A minibinder against a GAF domain-containing protein from Salinisphaera orenii

The starting design is a 91-residue minibinder that meets its target, a GAF domain-containing protein from Salinisphaera orenii, with three helices.

Target sequence: MDEVLEQLATAVESDDLEALVRPFLSILERVSGLESTYMTRIDTDRGIQDILFARNSGDLTVAEGLTVPWGDTLCKRALEDDVTWATDVPTRWGDSAAAGELGLVTYVNEPVTIGDDRVYGTCAARARRGCRKRPTRAA

Starting binder: MKKINKKKFRKKLKEISLEILEEYPGYSKGAKASGLMSLLAYLVAIYDLNIVEFSDDEDIDDEDFEEFIKYIRNKVENAKNKNEKYIEEEN

Co-folded model of the target and the binder:
Amino acid sequence: MDEVLEQLATAVESDDLEALVRPFLSILERVSGLESTYMTRIDTDRGIQDILFARNSGDLTVAEGLTVPWGDTLCKRALEDDVTWATDVPTRWGDSAAAGELGLVTYVNEPVTIGDDRVYGTCAARARRGCRKRPTRAA
Amino acid sequence: MKKINKKKFRKKLKEISLEILEEYPGYSKGAKASGLMSLLAYLVAIYDLNIVEFSDDEDIDDEDFEEFIKYIRNKVENAKNKNEKYIEEEN
Repeated sequence: MDEVLEQLATAVESDDLEALVRPFLSILERVSGLESTYMTRIDTDRGIQDILFARNSGDLTVAEGLTVPWGDTLCKRALEDDVTWATDVPTRWGDSAAAGELGLVTYVNEPVTIGDDRVYGTCAARARRGCRKRPTRAA
Repeated sequence: MKKINKKKFRKKLKEISLEILEEYPGYSKGAKASGLMSLLAYLVAIYDLNIVEFSDDEDIDDEDFEEFIKYIRNKVENAKNKNEKYIEEEN
């Protein structure tokens, strides 16, 4: 916890957006245990999603700087389903070849809306199958 | 476009982040993660859209600043509370 607080103190002193965001993505991974954490911007009029910042601590890779078709994203599925935390990706979105090929089990999507109810973007996180870092709750 | 004192804003960001990270009210790790994700997303949006002008001027009216911070705190709290149940691991 002390290391996390130190990273935060450093982050909030920065004038540079990247220098601010990078420690936050690191803190988010430590708190959540999710191995890919990233920030996106959405333009539904152009049908695209931009990956603005990404942190990948495991084998799973989100490509920072990439622009992807909006219609292919799990972000779109999560927004349409009104879901922020999906811990059942293979069941919920089993028809997503990309999610299946990546072995995703957990996908998190926290939307941000500014001013006019349009979604500016999302902070997202994802992890491959199973709770290697977290035990599954017993039923 | 509102002017916001840069030092005051950074101080508030630190306060909000510490509030999210404390285990004090019994928030789950999932709720804490959602709060952090909401805060980060709003920070990026604020900077990218130039919603406010950051200034060193200490004489700026605090009324607009407090309203802006209250808005951010509200969004962060909603994210934490909405997702309290989803990352509830044992215990």

Binder helix 1 lies along target L5, L8 and V12. Helix 2 runs across a largely hydrophobic surface that includes target F24, L28, M39, V112, I114 and Y120, while helix 3 rests beside target T84 and W85. All structures and changes in binding are computed, and none has been checked by experiment. Each variant is made from and compared with the current lead, initially the starting design.

P25E/K82R changes a loop proline with no lasting contact and a lysine that pairs with target D82 and touches T84. After these replacements, the binder is predicted to hold on about as tightly as the current lead. R82 pairs with target E110 instead, plausibly an even trade of salt bridges.

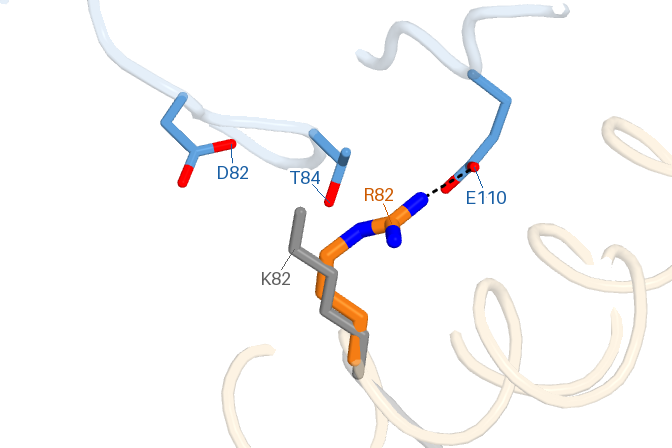
K82R with target D82, T84 and E110, showing the old side chain in gray, the new in orange and the target in blue. The close-ups each come from a single predicted structure, whose polar contacts are dashed; the text counts only contacts that most of the models share.

R10K/K29T/N83Y alters an arginine bonded to target D15 and the E13 and S14 backbone, a lysine grazing target V31, and an asparagine hydrogen-bonded to target T84. The prediction is affinity-neutral. K10 loses the S14 and D15 bonds, and Y83 loses T84 while staying against target W85, suggesting that these polar links are dispensable.

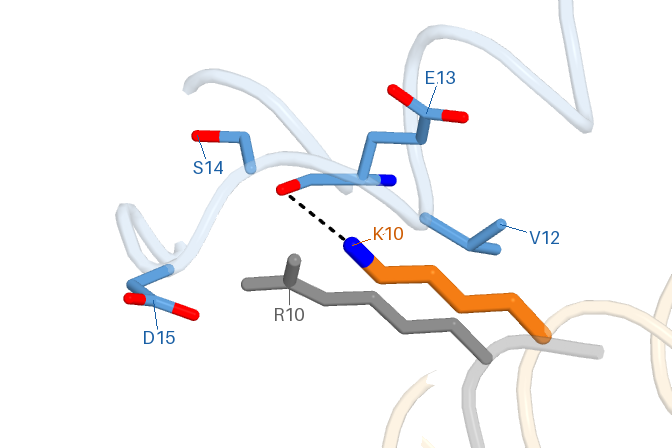
R10K beside target V12, E13, S14 and D15.

R10K/Y27E/K29T repeats two of those replacements and changes a loop tyrosine outside the interface. In this variant, predicted recognition of the target is intact. Here K10 keeps the arginine's contacts, so lysine appears able to fill the same role.

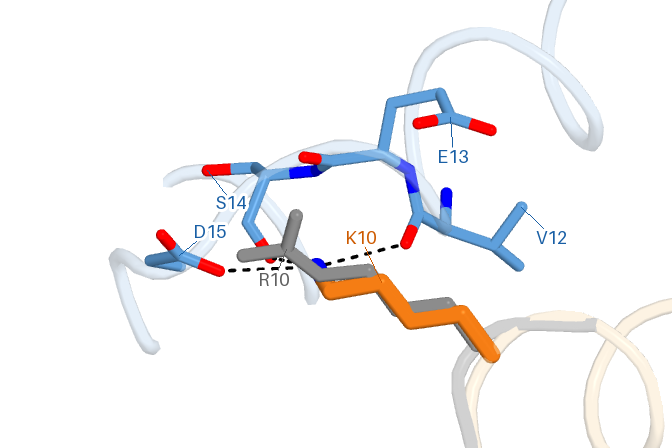
R10K with target residues V12 through D15.

G30I/L39A replaces a glycine that skims target W85 and a leucine resting on target F24. The variant is predicted to be affinity-lowering. I30 reaches target W85 and K133, but A39 loses F24 and binder Y86 leaves W85. Either lost hydrophobic cover or crowding near W85 could be responsible.

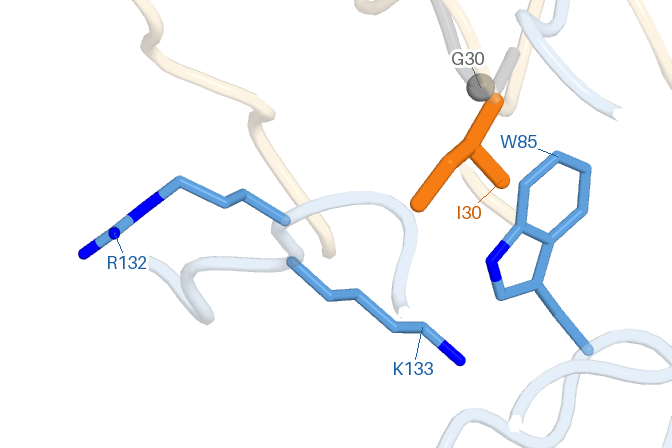
G30I near target W85, R132 and K133.

S17M/L18N/E88Q changes a serine against target L8, a leucine against target L5 and L8, and a glutamate with no regular partner. Once these are introduced, the modelled interaction persists essentially unaltered. M17 spans target L5, L8 and F24, perhaps making up for the packing that N18 gives up.

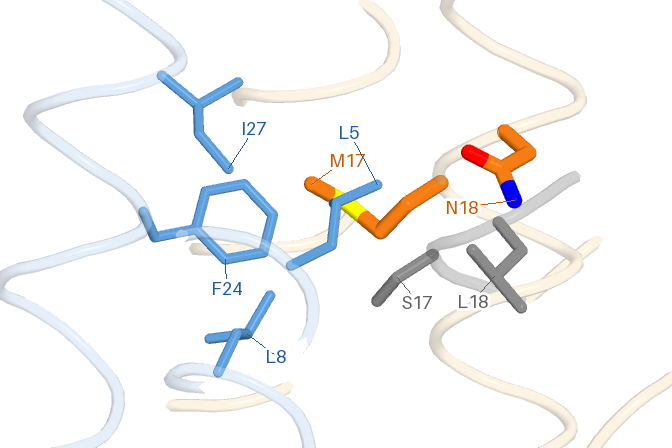
S17M and L18N with target L5, L8, F24 and I27.

A33V/N83Y enlarges an alanine touching target S32 and W85 and again replaces the asparagine bonded to target T84. With this pair, the binder is expected to hold on more tightly, and the variant becomes the current lead. V33 adds contact with target V31, while Y83 lies against W85. A snugger hydrophobic fit at position 33 is a reasonable explanation, since N83Y also appears in a neutral variant, but neither replacement is tested alone.

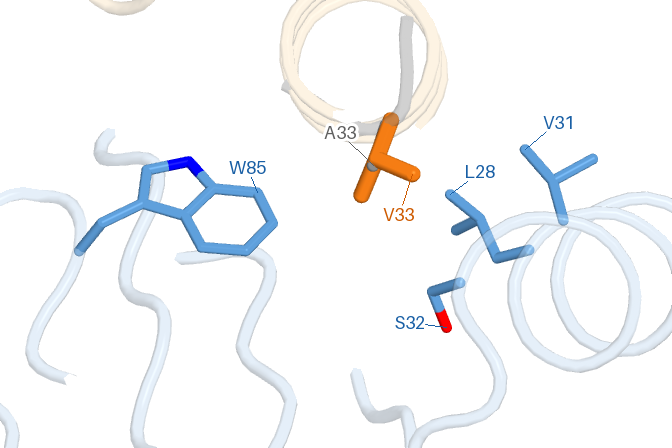
A33V among target L28, V31, S32 and W85.

E23D/L43Q/D48E changes a glutamate grazing target M1, a leucine on target F24, and an aspartate that pairs with target R41 and hydrogen-bonds to Y120. The computed effect is affinity-reducing. E48 keeps the salt bridge but loses Y120, and Q43 puts a polar amide against target L20 and F24. Either change could be costly.

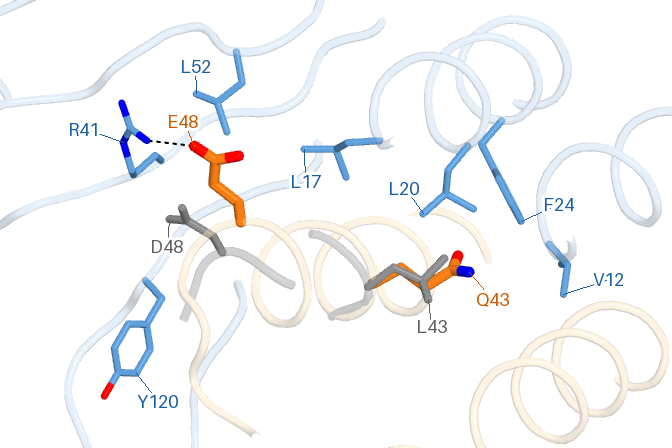
D48E and L43Q with target L17, L20, F24, R41 and Y120.

L36P/L43Q/I87W replaces the leucines on target L28 and F24, along with an isoleucine outside the interface. In this variant, predicted recognition is far poorer. Although W87 reaches target S32 and W85, the binder shifts and helix 1 loses packing on target L5, L8 and V12. Proline, which cannot donate a backbone hydrogen bond, may distort helix 2.

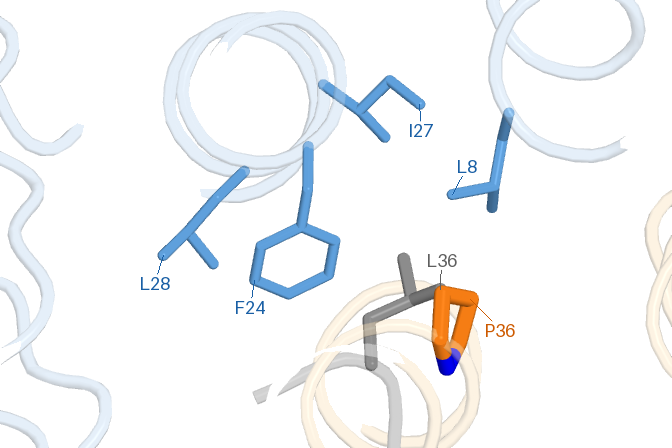
L36P near target L8, F24, I27 and L28.

S38D/L49F changes a serine at the edge of target E110 and a leucine on target I114 and Y120. The variant is modelled as strongly affinity-lowering. D38 brings a negative charge close to E110, and F49 exchanges I114 for target R41. Charge repulsion is a likely cause, possibly compounded by the altered packing.

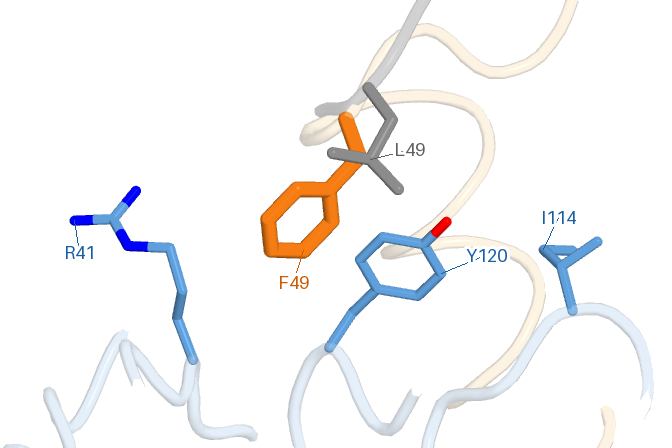
L49F with target R41, I114 and Y120.

L18Q/Y42W alters a leucine on target L5 and a tyrosine that covers target V112 and I114 and bonds to the T113 backbone. Once both are in place, the predicted interaction is much the same. Q18 and W42 retain those packing partners, so the lost hydrogen bond seems to matter little.

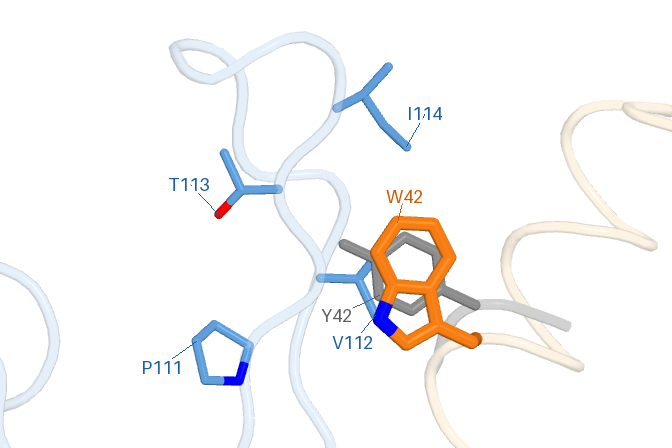
Y42W beside target P111, V112, T113 and I114.

A41L/Y47R replaces an alanine against target M39 and V112 and a tyrosine on target L17 and L20. After these replacements, the binder is predicted to hold on more loosely than the current lead. L41 extends to target Y120 through C123, R47 bonds to the target backbone at V12 and S14, and binder R10 loses its salt bridge. The leucine's added contacts may reflect crowding, or R47 may displace R10.

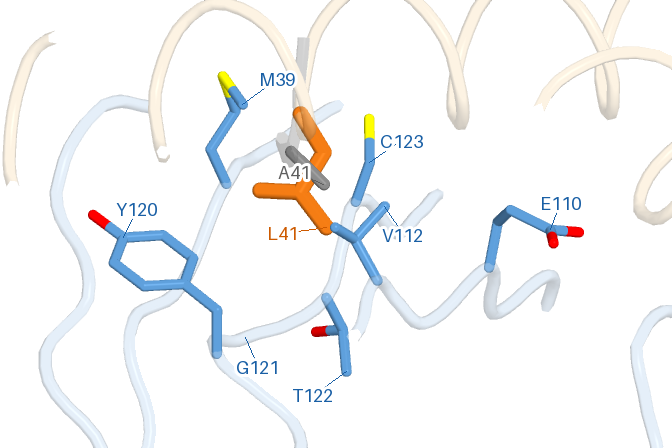
A41L among target M39, V112 and Y120 through C123.

R10K/Y42N/Y86F changes the arginine paired with target D15, the tyrosine over target V112 and I114, and a tyrosine on target W85. The computed result is affinity-neutral. K10 keeps the salt bridge, F86 keeps W85, and N42 touches only V112. A ring at position 42 is apparently optional.

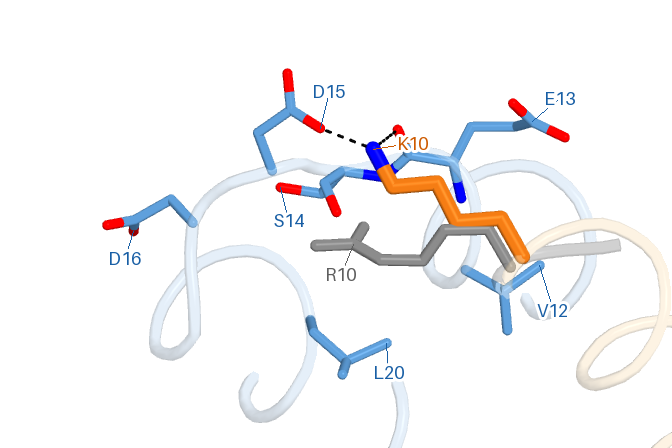
R10K with target V12 through D16 and L20.

A41R/D48E/L49R replaces the alanine on target M39 and V112, the aspartate paired with target R41, and the leucine on target I114 and Y120. In this variant, modelled recognition is much poorer. The binder's new R41 loses M39, E48 forms no salt bridge, and R49 loses Y120 while bonding to the I114 backbone. Long, charged side chains probably suit this mostly nonpolar patch badly.

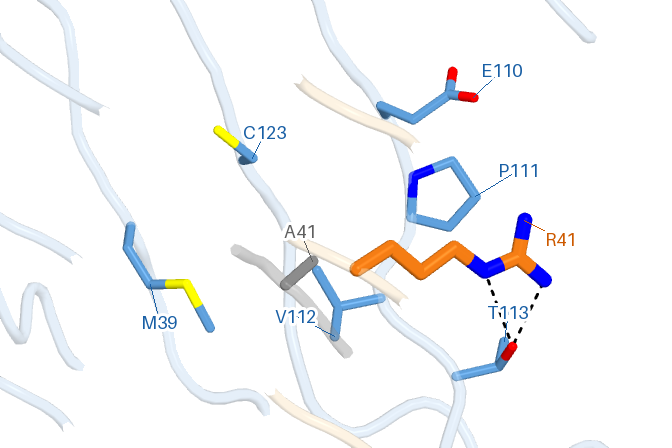
A41R near target M39, E110, V112 and C123.

R10W/G30I/A41L adds hydrophobic bulk in place of the arginine at target D15, the glycine near target W85 and the alanine on target M39 and V112. The variant is predicted to be sharply affinity-lowering. W10 cannot form the salt bridge, binder S34 loses its hydrogen bond to W85, and L41 again presses on target Y120 through C123. G30I and A41L both occur in earlier setbacks, which hints at limited room at these sites.

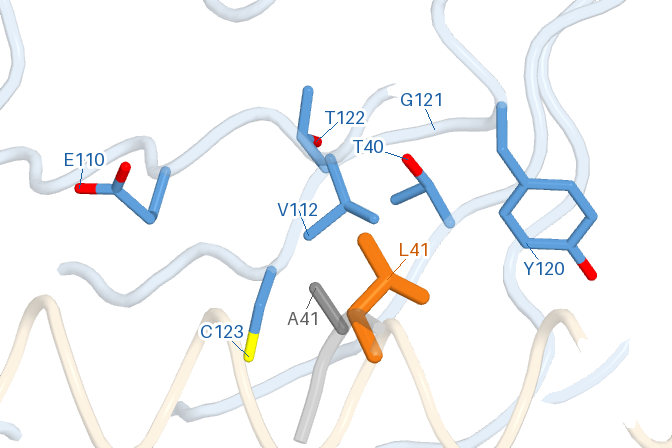
A41L with target E110, V112 and Y120 through C123.

Y42N/A45Y/K82R changes the tyrosine over target V112 and I114, an alanine on target I114 and Y120, and the lysine bonded to target D82 and T84. Once these are introduced, the predicted interaction strengthens, and the variant becomes the current lead. Y45 spans V112, I114 and Y120, N42 keeps V112, and R82 pairs with target E110. Since Y42N and K82R each appear in neutral variants, the ring at 45 is the likeliest contributor, though it may depend on the smaller neighbour at 42.

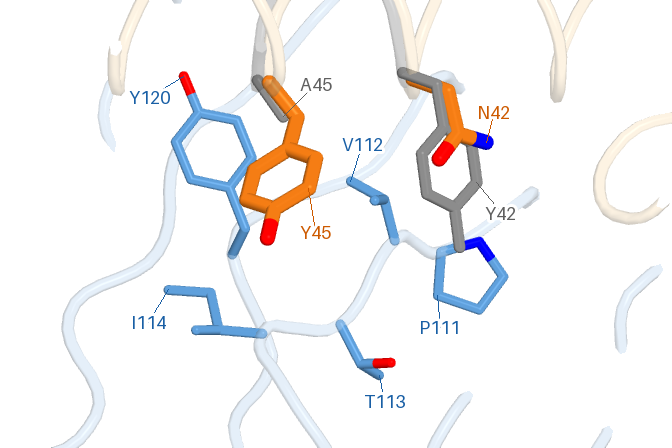
A45Y and Y42N with target V112, T113, I114 and Y120.

R10K/S38A/A41G alters an arginine now touching target V12 and the S14 backbone, the serine near target E110, and the alanine on target M39 and V112. Afterwards, the binder is expected to hold on about as tightly as the current lead. K10 pairs with target D15, A38 meets E110, and G41 only brushes its neighbours. Position 41 seems to tolerate shrinking better than growth.

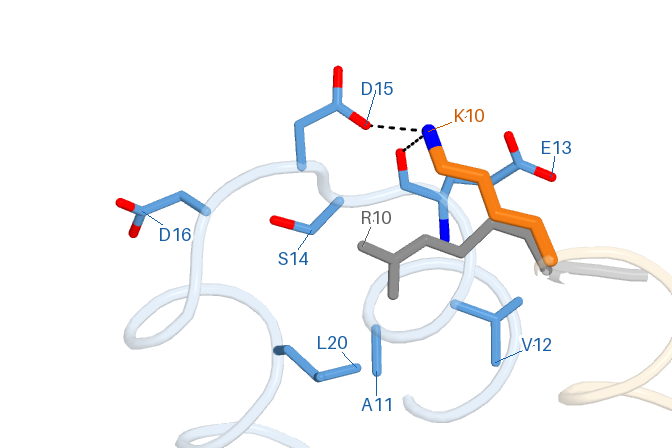
R10K alongside target A11 through D16.

L18E/Y24L/K29T replaces a leucine on target L8, a loop tyrosine outside the interface, and a lysine now against target V31 and S32. The prediction for this set is affinity-neutral. E18 makes only glancing contact and T29 turns to target K133, suggesting that both positions are peripheral.

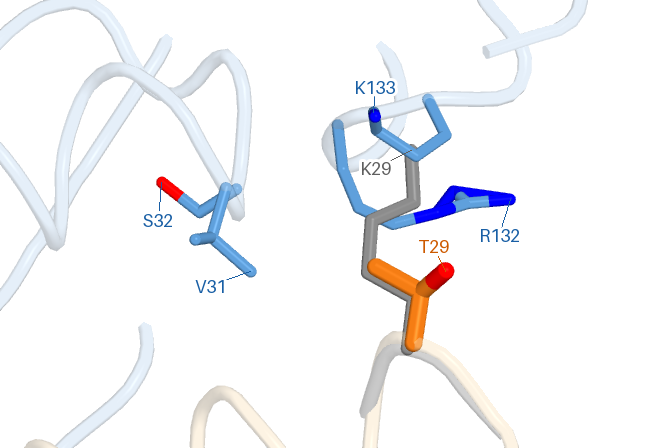
K29T near target V31, S32, R132 and K133.

Y24L/K29T changes the same loop tyrosine and the lysine on target V31 and S32, leaving binder L18 in place. In this variant, computed recognition is intact. T29 touches V31, and the similar result with or without L18E suggests that the leucine adds little.

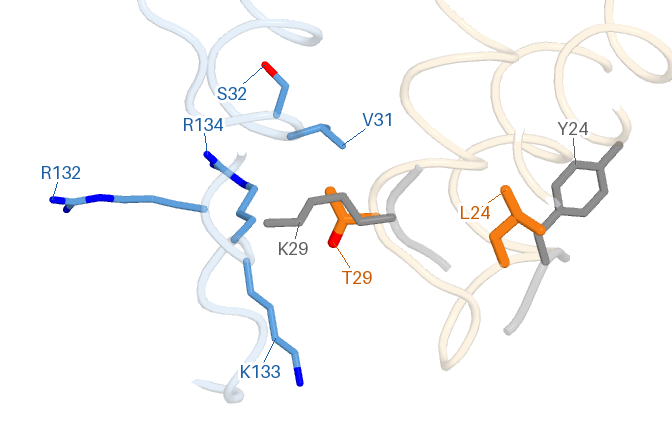
K29T and Y24L with target V31, S32 and R132 through R134.

The best design overall carries A33V/Y42N/A45Y/K82R/N83Y. It is predicted to bind better than the starting design, and its interface is modelled with confidence.

Final binder: MKKINKKKFRKKLKEISLEILEEYPGYSKGAKVSGLMSLLANLVYIYDLNIVEFSDDEDIDDEDFEEFIKYIRNKVENAKNRYEKYIEEEN

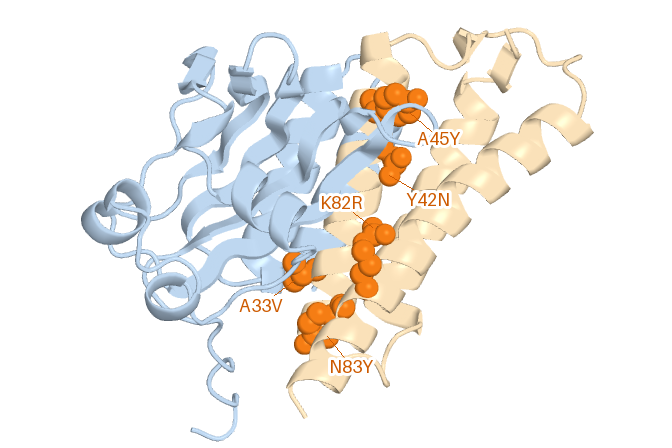
The final complex, with the target in pale blue, the binder in pale orange and the side chains that differ from the start as orange spheres.

The predictions favor a binder whose interface is carried by an unbroken, largely hydrophobic helix 2. Binder L36, M37, L39, L40 and V44 cover the surface around target F24, L28 and M39. The preferred combinations place valine at 33 against target V31 and W85, and tyrosine at 45, with a smaller neighbour at 42, across target V112, I114 and Y120. They keep a small residue at 41, aspartate at 48 for target R41 and Y120, leucines at 43 and 49, and aromatic rings at 83 and 86 beside target W85. Binder positions 18, 29 and 42 accept varied side chains, and either lysine or arginine serves at 10 and 82.

The features to avoid, all inferred from combined replacements, are bulk at binder positions 30 and 41, proline at 36, a negative charge at 38 facing target E110, a longer acid at 48, and loss of the leucines at 39, 43 and 49.